Ranking minibinder variants against a Ruminococcus cyclo-ligase

The target was 5-formyltetrahydrofolate cyclo-ligase from Ruminococcus.

Target sequence: MIEQTAAKQALRQEMRRRRKAMPPEEKAAGEQRLCRWFLESSYYRNCRQLFCFVALPQEPETRGILRQALADGKIVAVPRCLPERRMAFHQLNREVPLEQQLLSGSFGVAEPQETLPVITPQPEQAPLCLVPGLAFDRKGSRLGYGAGYYDRFLAAYPFLLKIGCALTPFLTDCVPTEPTDQRLDGIATESSLEVWNG

Starting minibinder sequence: QKLSEYNPSTLQEVVFFAEDDDGEIFKFIARFRLTEDGGYSLKELKVFYPNGSEDYSDDLWEFRRDYEHEMEFHYEAKKQELLAAQ

Backbone model:
């Protein structure tokens, strides 16, 4: 619907403005608390597979989560963007330092080496996905960056435990949604980890 | 193929359009250098949003990630154009 598209674009523009305006010290402190809440949760303890993004500079930092999950013996996978808005999640090698398995590529974005095994969520492994986005609400809606990568991935694996990853300034009362948008199961913020659909 | 004769400090530019998942069209202006190993190094990115506003800075990270394959297609075409001009 044209009205929802315009509302989405307006919210994206506002959230990008907020990201640029956030003091670096506030972001750093918030993402450290978010990391702690997530790692101390029963949801993290119970998952055997973690599908987690490698944070862009303006996203909450995830490398501490990635390193801890590898140290805890979990199966950890990070995404590489493919043509046609698809993602492949490559399993990290727990015996190699994280930075040695990531490539900056021609565009400066960290992606896993293509030679690392591609894996998919397996229900028996209690898979959990940390999901990035520009805005979230407490009803399970997420406003992504617009390209549709996570919407496609999450739709393919409805059994995933889907946890949004955001600092509280990026929560809003209501995210504009489409009927086909995938709902999240919870959200991790610097204040708490909340799970609603469970 | 004579990319070793190309001055790697020369800034190249591509202009292209790409569609998001809602069918909205963005215009991109990307400036890059060809590297000696035949790769690319993005130096500048400018985005024109569907509502007519624009943004350019080195903090357009989601656009770098989400549209990297569109950028790569156009970089490769530019490289072939430069090779053909030699």
């Amino acid at each position: 619907m044209i009205e929802q598209t315009a509302a989405k674009q307006a919210l994206r523009q506002e959230m990008r403005r907020r990201r640029k305006a956030m003091p670096p010290e506030e972001k750093a402190a918030g993402e450290q608390r978010l990391c702690r809440w997530f790692l101390e949760s029963s949801y993290y303890r119970n998952c055997r597979q973690l599908f987690c993004f490698v944070a862009l500079p303006q996203e909450p930092e995830t490398r501490g989560i990635l390193r801890q999950a590898l140290a805890d013996g979990k199966i950890v996978a990070v995404p590489r963007c493919l043509p046609e808005r698809r993602m492949a999640f490559h399993q990290l090698n727990r015996e190699v330092p994280l930075e040695q398995q990531l490539l900056s590529g021609s565009f400066g974005v960290a992606e896993p080496q293509e030679t690392l095994p591609v894996i998919t969520p397996q229900p028996e492994q209690a898979p959990l996905c940390l999901v990035p986005g520009l805005a979230f609400d407490r009803k399970g809606s997420r406003l992504g960056y617009g390209a549709g990568y996570y919407d496609r991935f999450l739709a393919a694996y409805p059994f995933l435990l889907k946890i949004g990853c955001a600092l509280t300034p990026f929560l809003t009362d209501c995210v504009p949604t489409e009927p086909t948008d995938q709902r999240l199961d919870g959200i991790a913020t610097e204040s708490s980890l909340e799970v609603w659909n469970g | 193929q004579k990319l070793s004769e190309y001055n790697p400090s020369t800034l190249q530019e591509v202009v292209f359009f790409a569609e998001d998942d809602d069918g909205e069209i963005f215009k991109f202006i990307a400036r890059f250098r060809l590297t000696e190993d035949g790769g690319y190094s993005l130096k500048e990115l400018k985005v024109f949003y569907p509502n007519g506003s624009e943004d350019y800075s080195d903090d357009l990270w989601e656009f770098r990630r989400d549209y990297e394959h569109e950028m790569e297609f156009h970089y490769e075409a530019k490289k072939q154009e430069l090779l053909a001009a030699q």

All structures here were computed rather than measured, so every effect on binding is a prediction.

In round 1, binding was evaluated for the binder swaps D21K, N51Q and E62N, which together were predicted to hurt it. In a binder loop, K21 kept the backbone hydrogen bond to target G146 and traded a salt bridge with target R152 for one with D181, but sat near the target's positive K8. On the binder helix, N62 lost glutamate's salt bridge to target R16 and hydrogen bond to Q58. Binder Q51 made no steady contact. Either charge change could have mattered, and the starting design remained the parent, the design on which the next swaps were made.

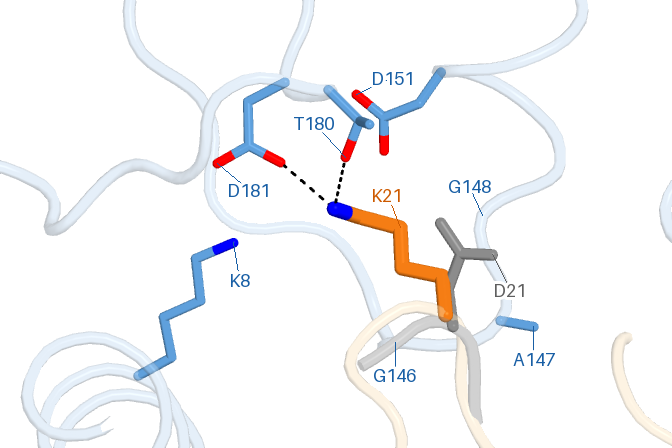
D21K is shown near target K8, G146, D151 and D181, with the old side chain gray, the new one orange and target residues blue. Only one of the repeated predictions is pictured each time, with dashes for its possible hydrogen bonds; the discussion ignores those that don't recur across predictions.

Round 2 combined D21S, E62V and D66E, and the predicted call was weaker binding than the parent's. Binder S21 still bonded to target G146 but no longer reached R152. V62 replaced polar bonds to target R16 and Q58 with nonpolar contact at L56 and Q58, while the longer E66 added contact with target Y145. Losing the acid at binder position 62 was again a plausible cost, though it was not tested alone.

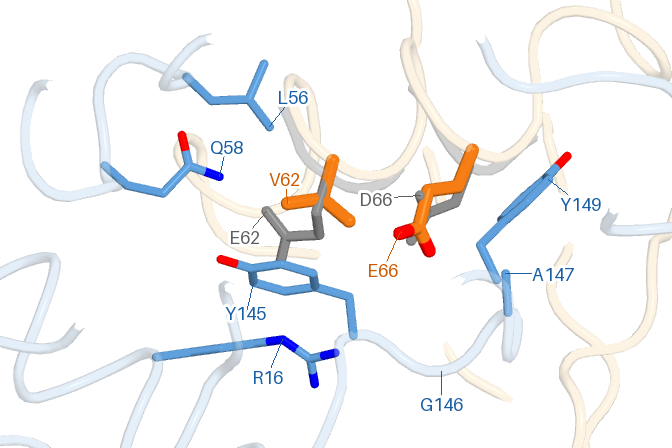
D66E and E62V are shown with target R16, L56, Q58, Y145, A147 and Y149.

For round 3, my guess from the models is that E68K strengthened binding. On the binder helix, E68 had rested against target F107 with its negative charge close to target E111. Lysine kept the F107 contact, formed a salt bridge with E111 and hydrogen-bonded to the backbone of target C81. Turning repulsion into attraction probably explained the gain, and this design became the parent.

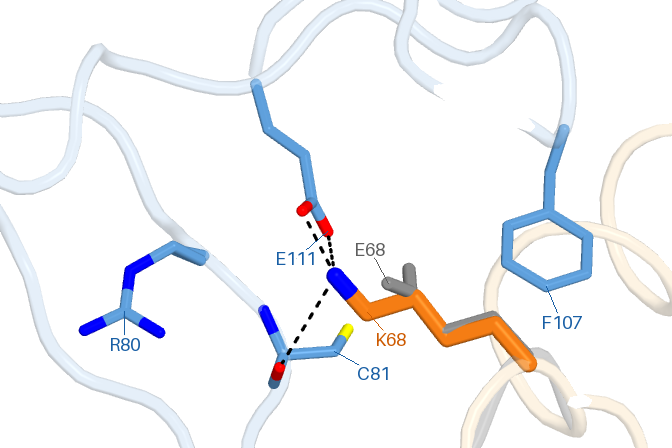
E68K is shown with target R80, C81, F107 and E111.

Round 4 evaluated Y40F, which was predicted to neither help nor hurt binding. Without its hydroxyl, this binder strand residue lost its packing against target S106 and F107 but kept its backbone hydrogen bond to S106. The hydroxyl therefore seemed dispensable. The swap was not kept.

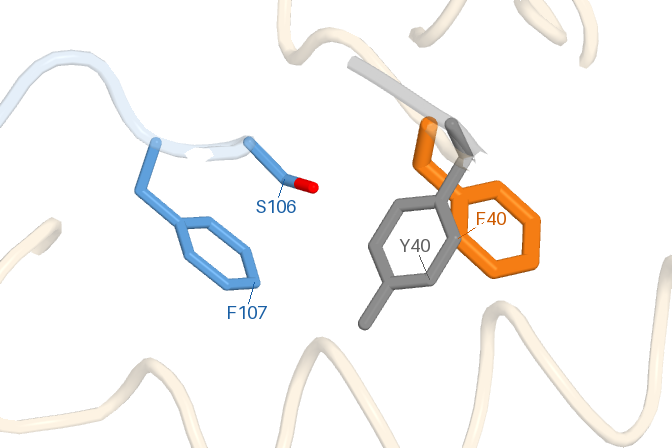
Y40F is shown beside target S106 and F107.

For E19D in round 5, the computed call was unchanged binding. This binder strand position bonded to target R85 through its backbone, so a shorter acid could presumably serve equally well. The parent stayed as it was.

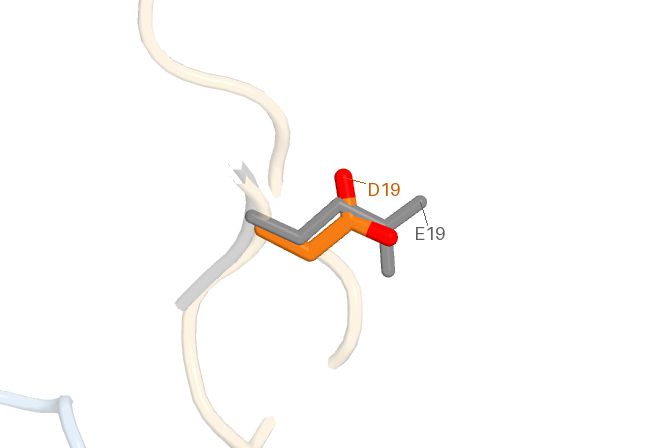
E19D is shown with no target residue close enough to be drawn.

In round 6, my reading of the prediction is that L3R, W61F and R64K together greatly weakened binding. Binder W61 had spread across target L56, P57, Q58, G108 and V109, whereas the smaller phenylalanine reached only L56 and P57. K64 lost arginine's hydrogen bond to the target F107 backbone, and binder position 3 had no stable contact before or after. The smaller ring was a likely culprit, but the effects could not be separated. All three swaps were dropped.

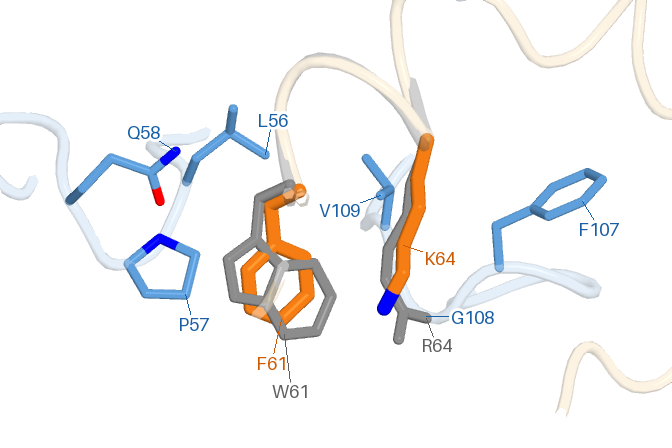
W61F and R64K are shown with target L56, P57, Q58, F107, G108 and V109.

Binding was evaluated in round 7 for R64I, which had no clear predicted effect. Isoleucine gave up the hydrogen bond to the target F107 backbone and lay against F107 and V109 instead. Nonpolar contact may have compensated at this helix position, or the bond may have been worth little. The parent kept R64.

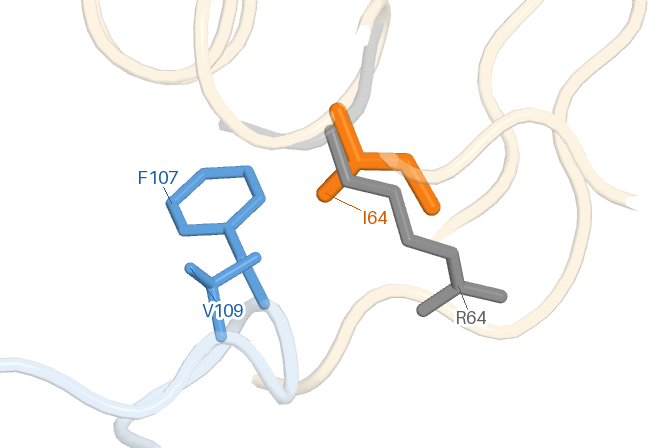
R64I is shown beside target F107 and V109.

Round 8 made H69F, and predicted binding was level with the parent's. Phenylalanine touched target C81, L82 and P83 as histidine had, but could not hydrogen-bond to the C81 backbone. A ring covering this target strand appeared to be sufficient, though the parent retained H69.

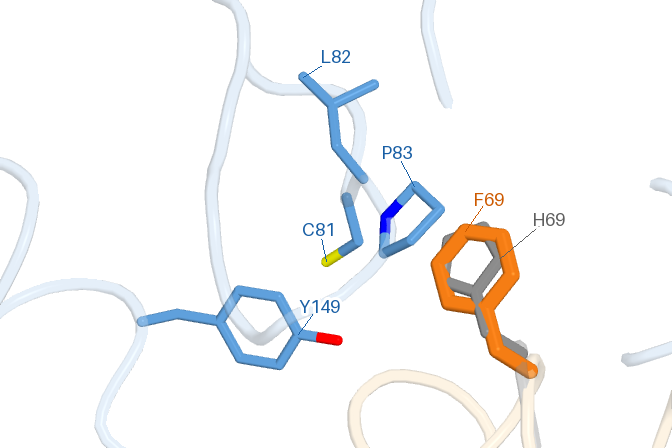
H69F is shown with target C81, L82, P83 and Y149.

For round 9, the models suggested that D20H, R64M and R65M weakened binding severely. In the parent, binder D20 had hydrogen-bonded to target Q9, R64 had bonded to the target F107 backbone, and R65 had paired with target E59. The variant could not be placed reliably on the target, so its new contacts were unknown. Methionine could not have preserved the E59 salt bridge, but no single swap could be blamed, and the set was discarded.

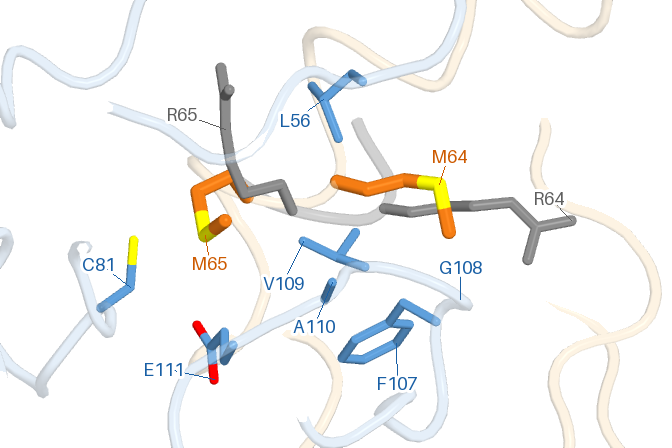
R65M and R64M are shown with target L56, C81, F107, V109 and E111.

Round 10 evaluated D66I, which was predicted to hurt binding. Isoleucine preserved this helix position's contacts with target A147 and Y149 and added one with Y145, while binder R65 lost its own contact with that tyrosine. The branched side chain may have crowded its neighbor, or the site may have preferred a small polar group. D66 stayed.

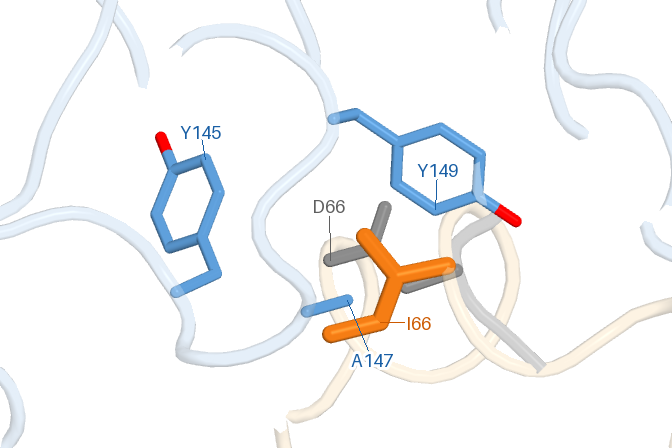
D66I is shown with target Y145, A147 and Y149.

For Y67D in round 11, the predicted call was much weaker binding than the parent's. Binder Y67 had leaned on target R85. Aspartate formed a salt bridge with that arginine, but the existing bridge from binder E70 disappeared. The new acid may simply have competed for the same partner while adding negative charge to an acidic helix, although the contacts did not fully explain so large a loss. The swap was dropped.

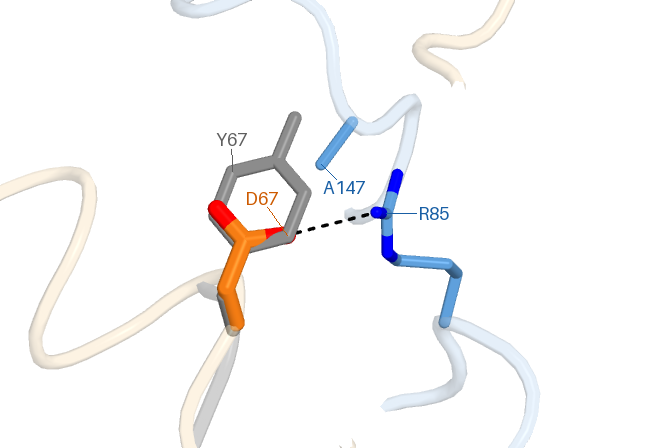
Y67D is shown beside target R85 and A147.

In round 12, my guess from the modeling is that W61D sharply weakened binding. Aspartate touched only target L56, giving up P57, Q58, G108 and V109. A small charged group was probably a poor substitute for a broad ring on this largely nonpolar patch. This single swap supported the suspicion raised in round 6, and W61 stayed.

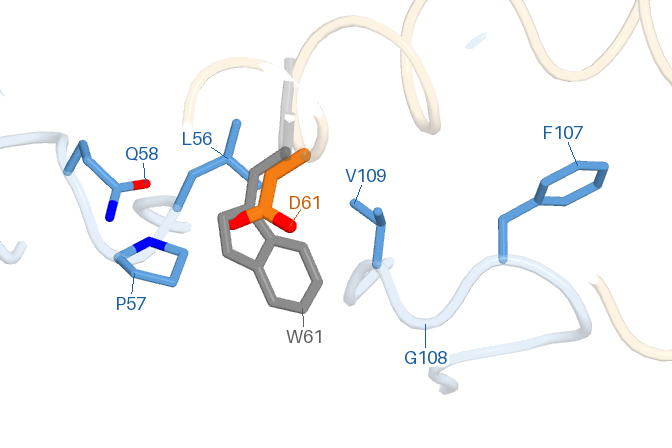
W61D is shown with target L56, P57, Q58, F107, G108 and V109.

Binding was evaluated in round 13 for Y40F, D58G and Y75L, which together were predicted to help it. On the binder helix, L75 settled against target F107, where the parent's tyrosine had made no lasting contact. Binder F40 only brushed target S106, and G58 only grazed target K20. Elsewhere, binder Y49 and S57 gained contacts with target R16, while binder D22 lost its salt bridges. Since Y40F alone had been neutral, the leucine packing or an adjustment around the glycine seemed likelier causes. All three swaps entered the new parent.

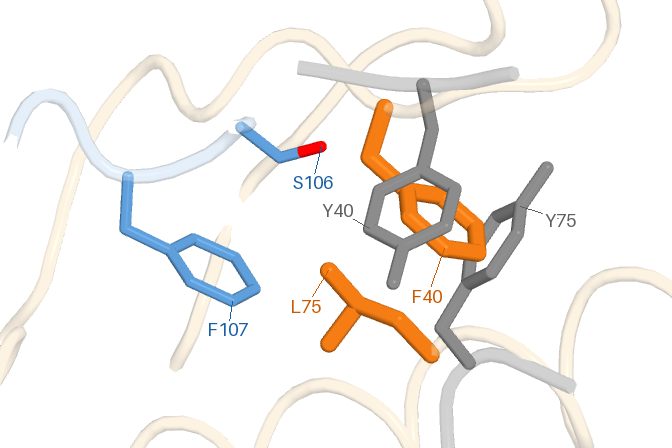
Y40F and Y75L are shown with target S106 and F107.

Round 14 combined D21N, Y56A and M71L, and the computed call was essentially no change in binding. Binder N21 kept the backbone bond to target G146 but lost both the attraction to target R152 and the repulsion from D151, which may have canceled out. A56 preserved a backbone bond to target K20, and L71 covered target F107 as methionine had. None was carried forward.

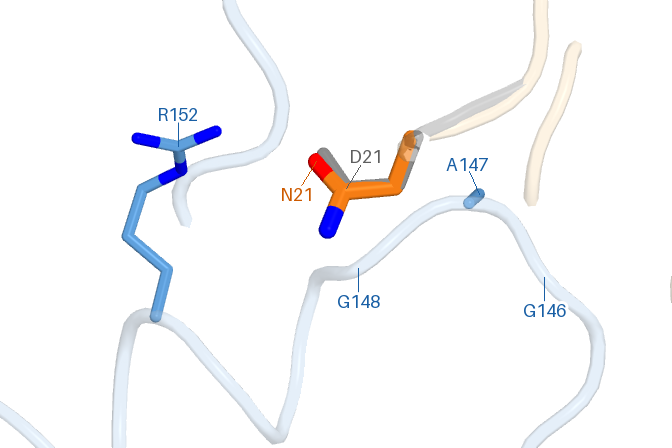
D21N is shown with target G146, A147, G148 and R152.

For round 15, I took the prediction to mean that R65V weakened binding. Valine still touched target L56 and V109 but lost C81, Y145 and the salt bridge to E59. Arginine probably suited this helix position because it offered both a long stem for packing and a positive tip. The parent kept R65.

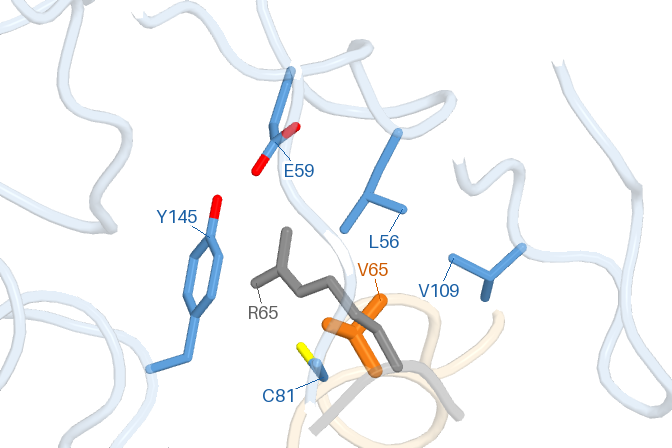
R65V is shown with target L56, E59, C81, V109 and Y145.

Round 16 evaluated D55A, which was predicted to help binding. This binder loop aspartate had only skimmed target R16, and alanine made no stable contact. Nearby, binder Y49 went from hydrogen-bonding with R16 to packing against it, binder D59 gained contact with R16 as S57 lost it, and binder Y56 met target K20. The loop may have settled more favorably, but direct contacts did not explain the gain. This variant became the parent.

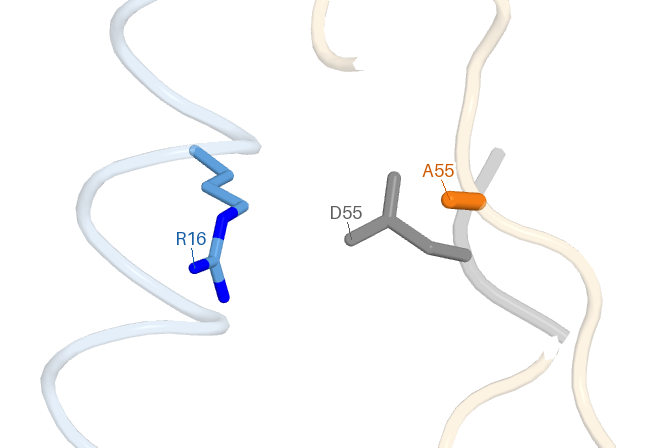
D55A is shown beside target R16.

For A84E in round 17, predicted binding was about the same as the parent's. Neither residue engaged the target from this position near the end of the binder helix, which probably explained why the added charge mattered little. The swap was not kept.

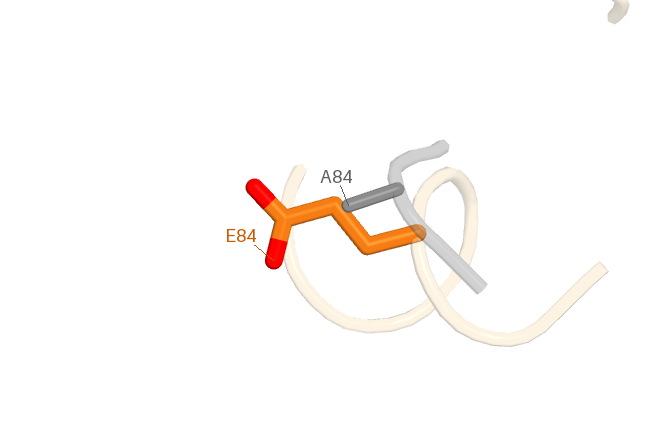
A84E is shown with no target residue near enough to be drawn.

The best design overall was the one from round 16, carrying Y40F, D55A, D58G, E68K and Y75L. It ranked far above the start in predicted binding, and its interface was modeled with confidence.

Final sequence: QKLSEYNPSTLQEVVFFAEDDDGEIFKFIARFRLTEDGGFSLKELKVFYPNGSEAYSGDLWEFRRDYKHEMEFHLEAKKQELLAAQ

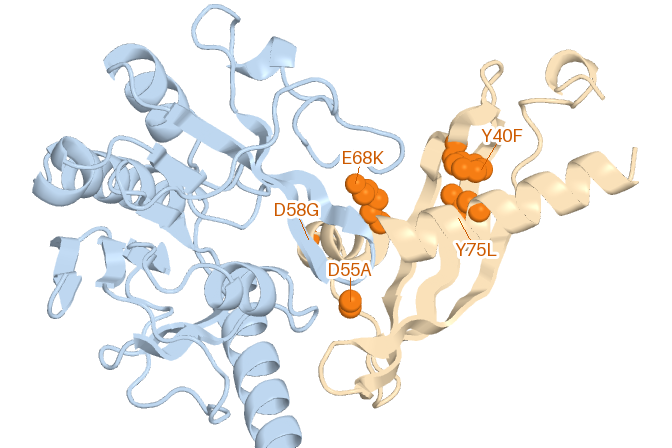
The whole final complex is shown with the target pale blue, the binder pale orange and the side chains that differ from the start as orange spheres.

Against this target, the predictions favored an interface carried mainly by the binder helix. They preferred a broad tryptophan at position 61 over target L56, P57, G108 and V109, a long positive arginine at 65 for target E59, and lysine at 68 for target E111. They also favored the small aspartate at 66 and tyrosine over aspartate at 67, with binder E70 paired to target R85. An acid at 62 facing target R16 and leucine at 75 against target F107 looked useful, though that evidence came only from combined swaps. Off the helix, alanine was preferred to aspartate at binder position 55.

The models tolerated swaps that preserved backbone bonds or packing at binder positions 19, 40, 64 and 69, and the combined changes at 21, 56 and 71. They argued against shrinking W61 or R65, putting a bulky nonpolar group at 66, or placing an acid at 67 or 68, even where that acid could form a salt bridge of its own.